Designing a minibinder against a bacterial Aha1-like protein

The starting design is a helical minibinder of 94 residues, modelled with its third helix lying against a helix and nearby loops of the target, a bacterial Activator of Hsp90 ATPase homologue 1/2-like C-terminal domain-containing protein. All structures and binding outcomes here are computed, with no experiment behind them.

Target sequence: MNDYSQSLVLAAPPTRAYAALTTAAGLRGWWTQGCDVDTHVGGSLQFRFGPHYMHMRIEALAPPAEVRWLCTAAHTDIDAFTRKDEWVGTRLAFRLTATGDGQTRLDFVHIGLVPEFECYDLCRNGWQHFLASLQQYVATGTGTPYRPAEPHPAVPIAA

Starting binder: SEARAIFEILKELVIAYEEGDKKRAEELIAEAEEGMKNSNLSWLATYLVFEIYGAVQKGKSLKTVRDLLEEYEAVMLFEELEYYIKHGGKAMNQ

Predicted structure:
């Protein structure tokens, strides 16, 4: 299995890390300000990155340790891609384990995101950026999420 | 910074494409791909490489890519300066 995965340490206890994944304030704080969320099992999550989007359904919540989302709709608005919805049917799995020193080990897997996807390099580099954003957010209260464009063309990244 | 290096490669790539210098453009694409593997800020760079691929594939202008490159450099410089001011003259990353 070549699913994208990353493990990292969060400078926060599992309950705070879990809240970052399961509240609107958290998700807007580290991933994208363009999100609408209903955070219970079976709930719908909508995430926007300018013209790009993905919709998720929450499949599992086990506070404070596990969050799993199924992607139910997606659009990557890039002309170079022949498939613009490759995330549909993939899953995001977050597992949080206390480390015994007040911190949390995050084990993240994007189940189904494999190197054969046209979007793989884009998504891999995106996860590297946004999981670092999550790390910063839980440590400091401030992440580097995607922010909506200004009235004039604006950079579509959180830096 | 490494982020500045990748964006300089992308700016040169846009120039080579617009001048019709196919050999130079191919060399720069290969450089950009290698640079993306090592960049901490490669999400936007990766997006821009795919926008360039799509535009080249369809014979389209790279004006939008050029505008985004300029915007990205401005935002990154501003955030680096903001971090530098907040943290007593220490660089945010590099």
């Amino acid at each position: 299995m070549n699913d994208y995965s990353q493990s990292l340490v969060l400078a926060a206890p599992p309950t705070r890390a879990y809240a970052a994944l399961t509240t609107a304030a958290g998700l807007r704080g580290w991933w994208t300000q363009g999100c609408d969320v209903d955070t219970h099992v079976g709930g719908s999550l909508q995430f926007r990155f300018g013209p790009h989007y993905m919709h998720m359904r929450i499949e599992a919540l086990a506070p404070p340790a596990e969050v799993r989302w199924l992607c139910t709709a997606a659009h990557t608005d890039i002309d170079a891609f022949t498939r613009k919805d490759e995330w549909v049917g993939t899953r995001l799995a977050f597992r949080l384990t206390a480390t015994g020193d007040g911190q949390t080990r995050l084990d993240f897997v994007h189940i189904g995101l494999v190197p054969e996807f046209e979007c793989y390099d884009l998504c891999r580099n995106g996860w590297q950026h946004f999981l670092a954003s999550l790390q910063q957010y839980v440590a400091t209260g401030t992440g580097t999420p995607y922010r909506p464009a200004e009235p004039h063309p604006a950079v579509p990244i959180a830096a | 910074s490494e982020a500045r290096a990748i964006f300089e490669i992308l700016k040169e790539l846009v120039i080579a494409y617009e001048e019709g210098d196919k050999k130079r453009a191919e060399e720069l694409i290969a450089e950009a791909e290698e640079g993306m593997k090592n960049s901490n800020l490669s999400w936007l760079a990766t997006y821009l490489v795919f926008e360039i691929y799509g535009a080249v594939q369809k014979g389209k202008s790279l004006k939008t890519v050029r505008d985004l490159l300029e915007e990205y450099e401005a935002v990154m410089l501003f955030e680096e300066l903001e971090y530098y001011i907040k943290h007593g003259g220490k660089a945010m990353n590099q």

Binder W43 nestles among target N125, G126, F130, Y146, P156 and I157. Further along, binder T46 hydrogen-bonds to target N125, binder Y47 and F50 cover nonpolar side chains, and binder K58 and K60 form salt bridges with target D79. Each round makes swaps in the parent sequence, the best binder so far.

What follows from W43N/T46S/E51M, which replaces that tryptophan, the threonine bonded to target N125, and a glutamate grazing target D77 and I78?

Prediction: The variant is expected to bind worse, and it has no reliable pose. Losing the large ring is a plausible cause, though the swaps are not tested separately.

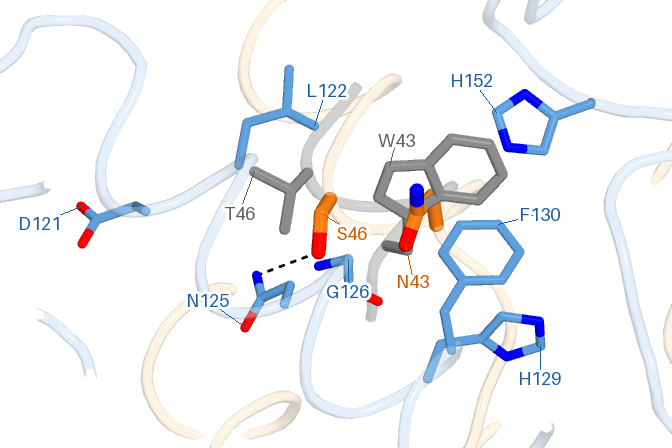
W43N/T46S near target L122, N125 and F130, with old side chains gray, new ones orange and target residues blue. Throughout, dashed lines are the polar contacts of just the one model drawn; the discussion ignores those that don't recur across predictions.

Binder F50 rests on target A80, F81 and L122. What about F50V/E51T/L68M, which also changes the peripheral E51 and the noncontacting L68?

Prediction: Modelled affinity is lower, and the binder's placement is uncertain. Valine may be too short to cover the nonpolar patch.

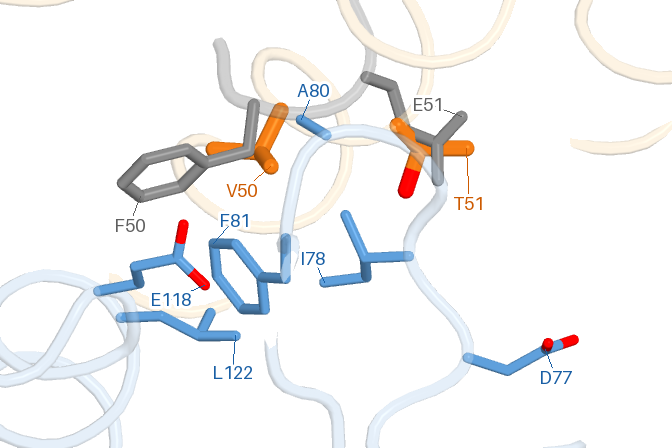
F50V/E51T beside target I78, A80, F81 and L122.

What does F50A do alone, on that same patch?

Prediction: It is predicted to weaken binding. No dependable pose emerges, suggesting that the phenyl ring buries surface a methyl group cannot reach.

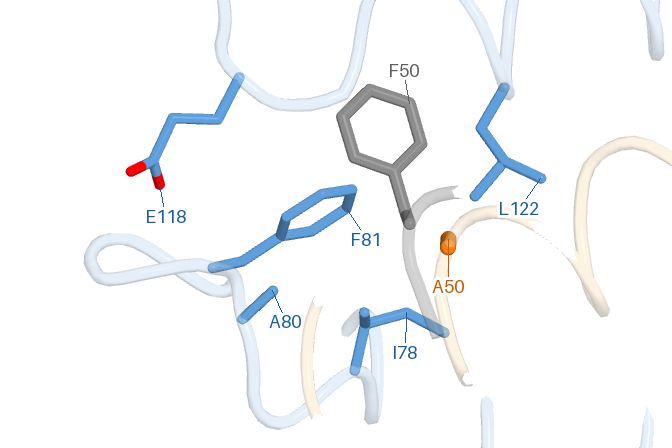
F50A beside target A80, F81 and L122.

Binder K58 pairs with target D79. How does K58Y fare?

Prediction: The swap is predicted to be deleterious, leaving the pose unresolved. Tyrosine lacks the positive charge that probably suits this acidic neighbor.

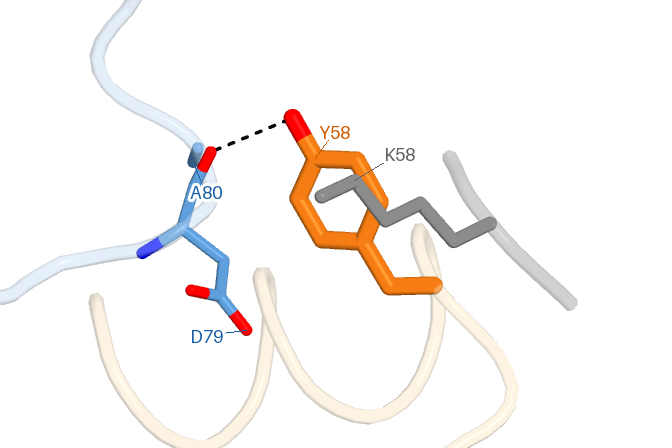
K58Y beside target D79 and A80.

Binder M36 skims target N125, while binder K37 and F78 have no lasting target contact. What comes of M36V/K37R/F78K?

Prediction: Computed affinity is much higher, and this becomes the parent sequence. Binder V36 and R37 both lie against target D121 and make backbone hydrogen bonds with target R124, and R37 adds a salt bridge to D121. Binder Y53 now meets target A80, while binder K60 loses its salt bridge. The new foothold on helix 2 probably matters, although K78, still off the interface, could contribute indirectly.

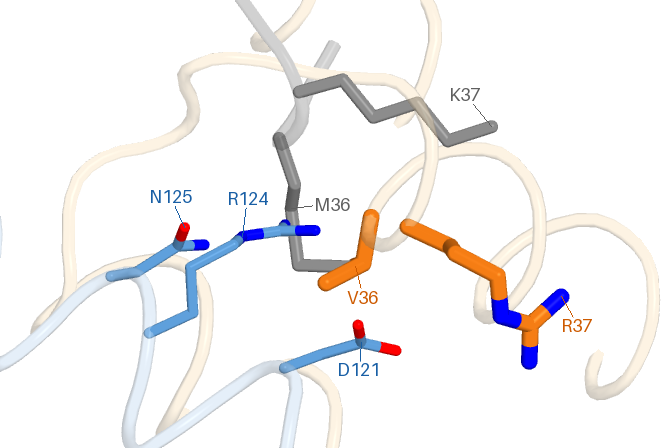
M36V/K37R beside target D121, R124 and N125.

With binder R37 engaging target D121 and R124, what does R37H do?

Prediction: It is expected to weaken binding greatly. Histidine hydrogen-bonds to target D121, but the salt bridge and backbone bond disappear. Contacts gained elsewhere apparently cannot replace arginine's reach and charge.

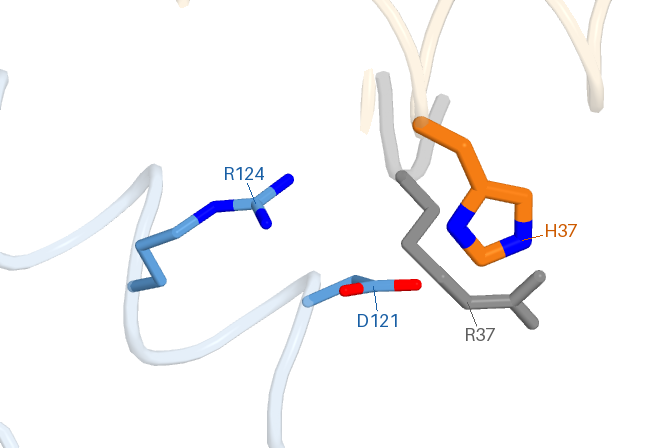
R37H beside target D121 and R124.

Binder L41, in a loop, makes a backbone hydrogen bond with target N125. What happens with L41K?

Prediction: Modelled affinity is far lower, with no trustworthy pose. Lysine could make the same backbone bond, so that contact does not explain the result. Leucine may help shape the loop.

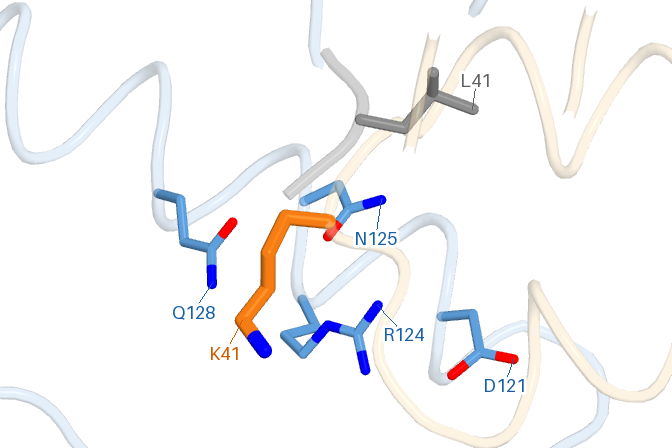
L41K laid onto the parent sequence's pose, near target R124, N125 and Q128.

How does R37A/L44K/G54S fare, changing the arginine paired with target D121, a leucine brushing target P156, and a glycine skirting target D79 and A80?

Prediction: The variant is predicted to bind far worse. Binder A37 only grazes target D121, binder S54 brushes target D79, and binder K44 finds no steady partner. The lost arginine is the likeliest cause, given R37H.

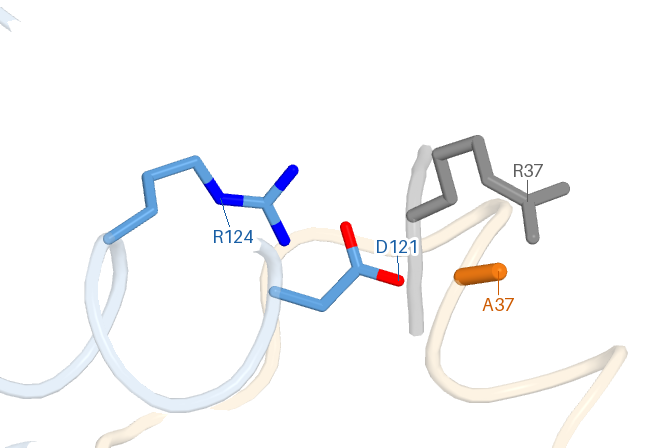
R37A beside target D121 and R124.

Binder Y47 now lies against target I78, A154 and P156. What is the effect of Y47V?

Prediction: The swap is predicted to be strongly deleterious. Valine meets target L122 instead, and binder W43 trades target H129 for F49 and L122. The tyrosine ring probably spans a gap that valine cannot.

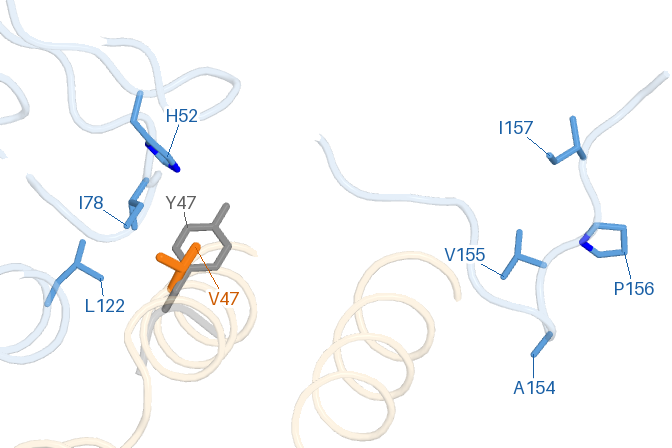
Y47V among target I78, L122, A154 and P156.

Binder L44 has only glancing contact with target P156. What does L44E bring?

Prediction: It is predicted to be beneficial and joins the parent sequence. Glutamate has no steady target partner, but binder R37 gains a hydrogen bond to the backbone of target P115, while nearing the like-charged target R124. Any benefit appears indirect.

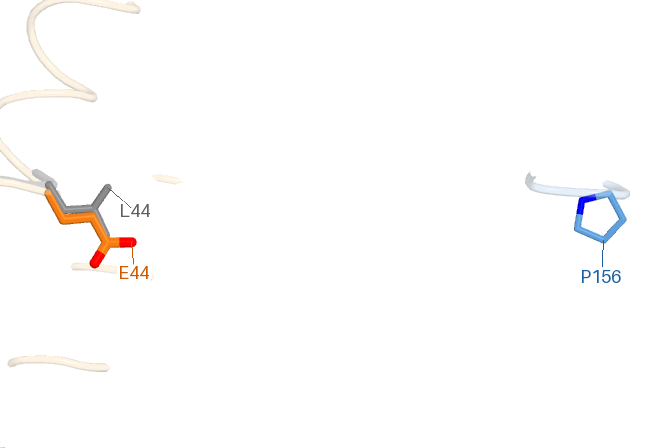
L44E beside target P156.

What about V36P/Y47G/E51D, where the valine contacts target D121 and R124, the tyrosine covers target I78 and L122, and the glutamate skims target D77 and I78?

Prediction: Computed affinity is much lower. Binder P36 keeps the backbone bond but leaves target D121, binder G47 and D51 make only faint contact, and binder R37 and S39 lose hydrogen bonds. Removing the ring probably contributes, as with Y47V.

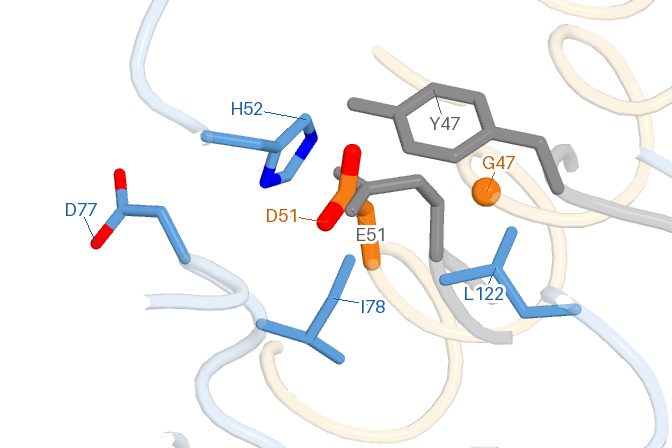
Y47G/E51D beside target D77, I78 and L122.

Binder V36 sits against target D121, binder T46 bonds to target N125 beside L122, and binder K58 leans on target D79. How does V36T/T46E/K58R turn out?

Prediction: It is expected to bind far worse and cannot be placed reliably. A glutamate near nonpolar L122 and acidic D121 of the target is one suspect, but this round does not isolate it.

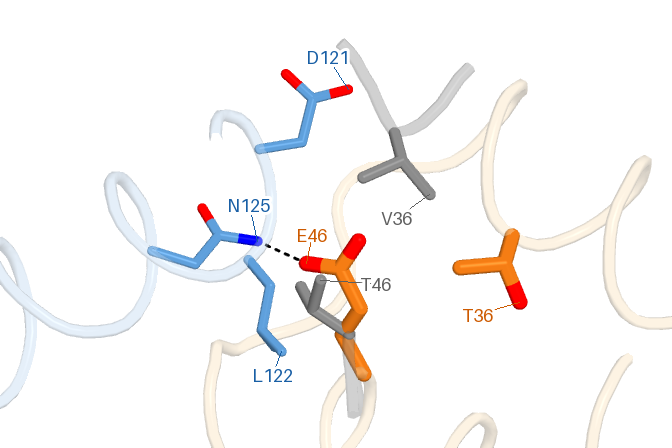
V36T/T46E beside target D121, L122 and N125.

What follows from W43F/Y47V/N93A, with the tryptophan reaching target F130 and Y146, the tyrosine on target I78 and L122, and the asparagine off the interface?

Prediction: Together they are predicted to weaken binding sharply. Binder F43 keeps most of the tryptophan's neighbors but misses target Y146. Target L122 loses binder F50 and scarcely meets binder V47. Since Y47V is costly alone, phenylalanine's share is unclear.

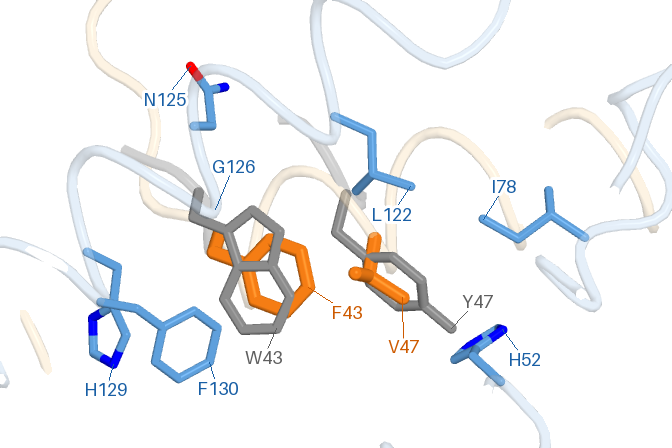
W43F/Y47V among target I78, L122, N125 and F130.

Binder R37 bonds to target P115, D121 and R124, binder L41 bonds to target N125, and binder G54 skirts target D79 and A80. What does R37M/L41S/G54S do?

Prediction: Modelled affinity is far lower, and no pose is convincing. Methionine cannot form the salt bridge, and serine may unsettle the loop.

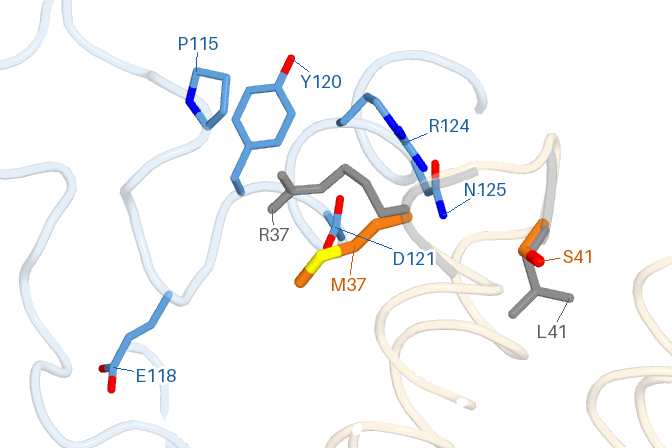
R37M/L41S laid onto the parent sequence's pose, near target P115, D121, R124 and N125.

How does W43M/F50K/E51M fare, replacing the ring against target F130, the ring against target F81, and the glutamate near target I78?

Prediction: It is predicted to bind much worse. The pose shifts, with binder M43 on target G126, H129 and F130, and binder M51 on target I78. Binder K50 makes only light contacts, and binder R37 loses target P115 and D121. The rings probably help hold the helix in register.

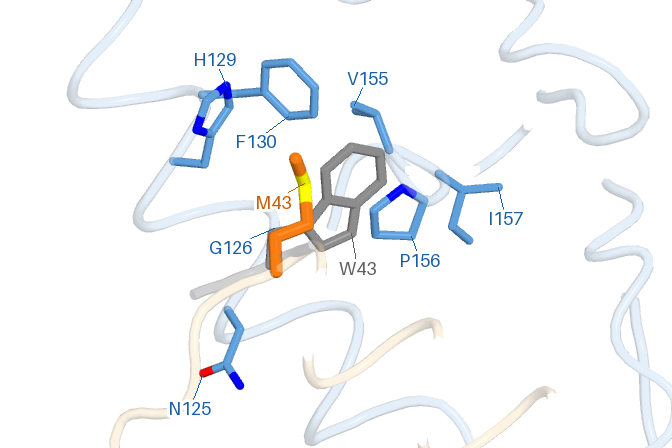
W43M among target G126, H129 and F130.

Binder E33 lightly brushes target D121. What does the charge reversal E33K do?

Prediction: It is predicted to be neutral, so the parent sequence stays. Binder K33 has no lasting target contact, which may explain the indifference, although binder K60 regains its salt bridge with target D79.

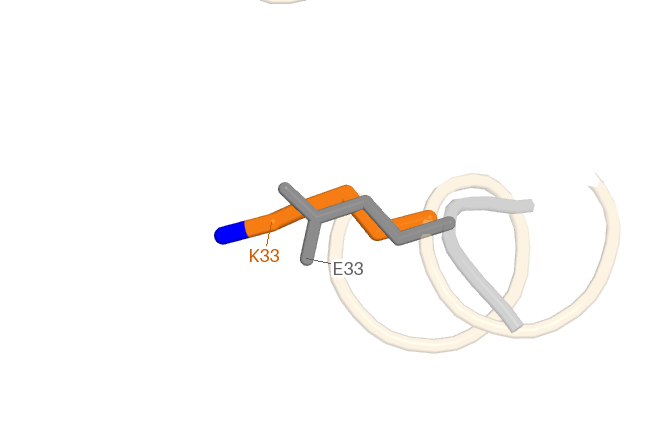
E33K, with no target residue close enough to draw.

What about E2P/E33K/Y53I, combining that reversal with swaps at a noncontacting position in helix 1 and at the tyrosine resting on target A80?

Prediction: Computed affinity is higher, and all three swaps are kept. Binder I53 still rests on target A80, binder K33 grazes target D121, and binder P2 stays off the interface. As E33K alone appears neutral, the gain may come from the other swaps or the combination. The contacts do not explain it.

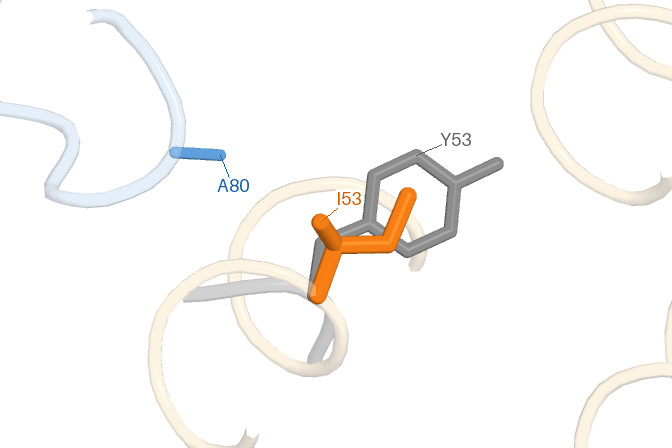
Y53I beside target A80.

The best design overall carries E2P/E33K/M36V/K37R/L44E/Y53I/F78K. It is predicted to bind far better than the start, with a confidently modelled interface.

Final binder: SPARAIFEILKELVIAYEEGDKKRAEELIAEAKEGVRNSNLSWEATYLVFEIIGAVQKGKSLKTVRDLLEEYEAVMLKEELEYYIKHGGKAMNQ

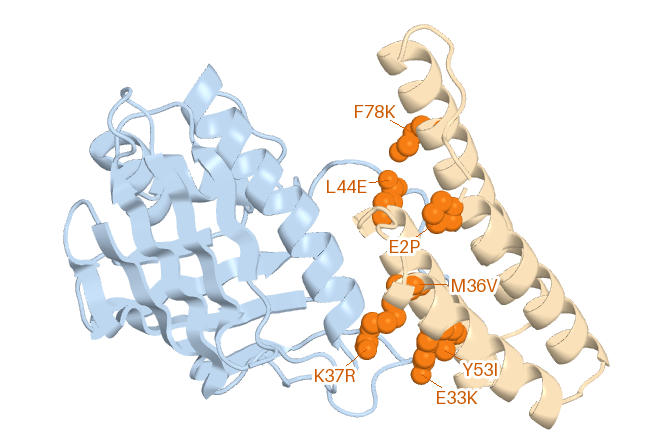
The final complex, with the target pale blue, the binder pale orange and side chains that differ from the start as orange spheres.

Against this target, the predictions favor an aromatic face on helix 3: binder W43 against target G126, F130 and Y146, binder Y47 against target I78, and binder F50 against target A80, F81 and L122. They also favor a long, positive arginine at binder position 37 for target D121, leucine at binder position 41 in the loop that bonds to target N125, and lysine at binder position 58 beside target D79. Binder V36 and T46 add compact packing and hydrogen bonds, though they, like W43, are changed only alongside other residues. Binder positions 33, 44 and 53 leave more room for variation. The predictions disfavor shrinking the aromatics, removing the positive charge at binder position 37 or 58 and, less certainly, placing charged side chains against the target's nonpolar patch.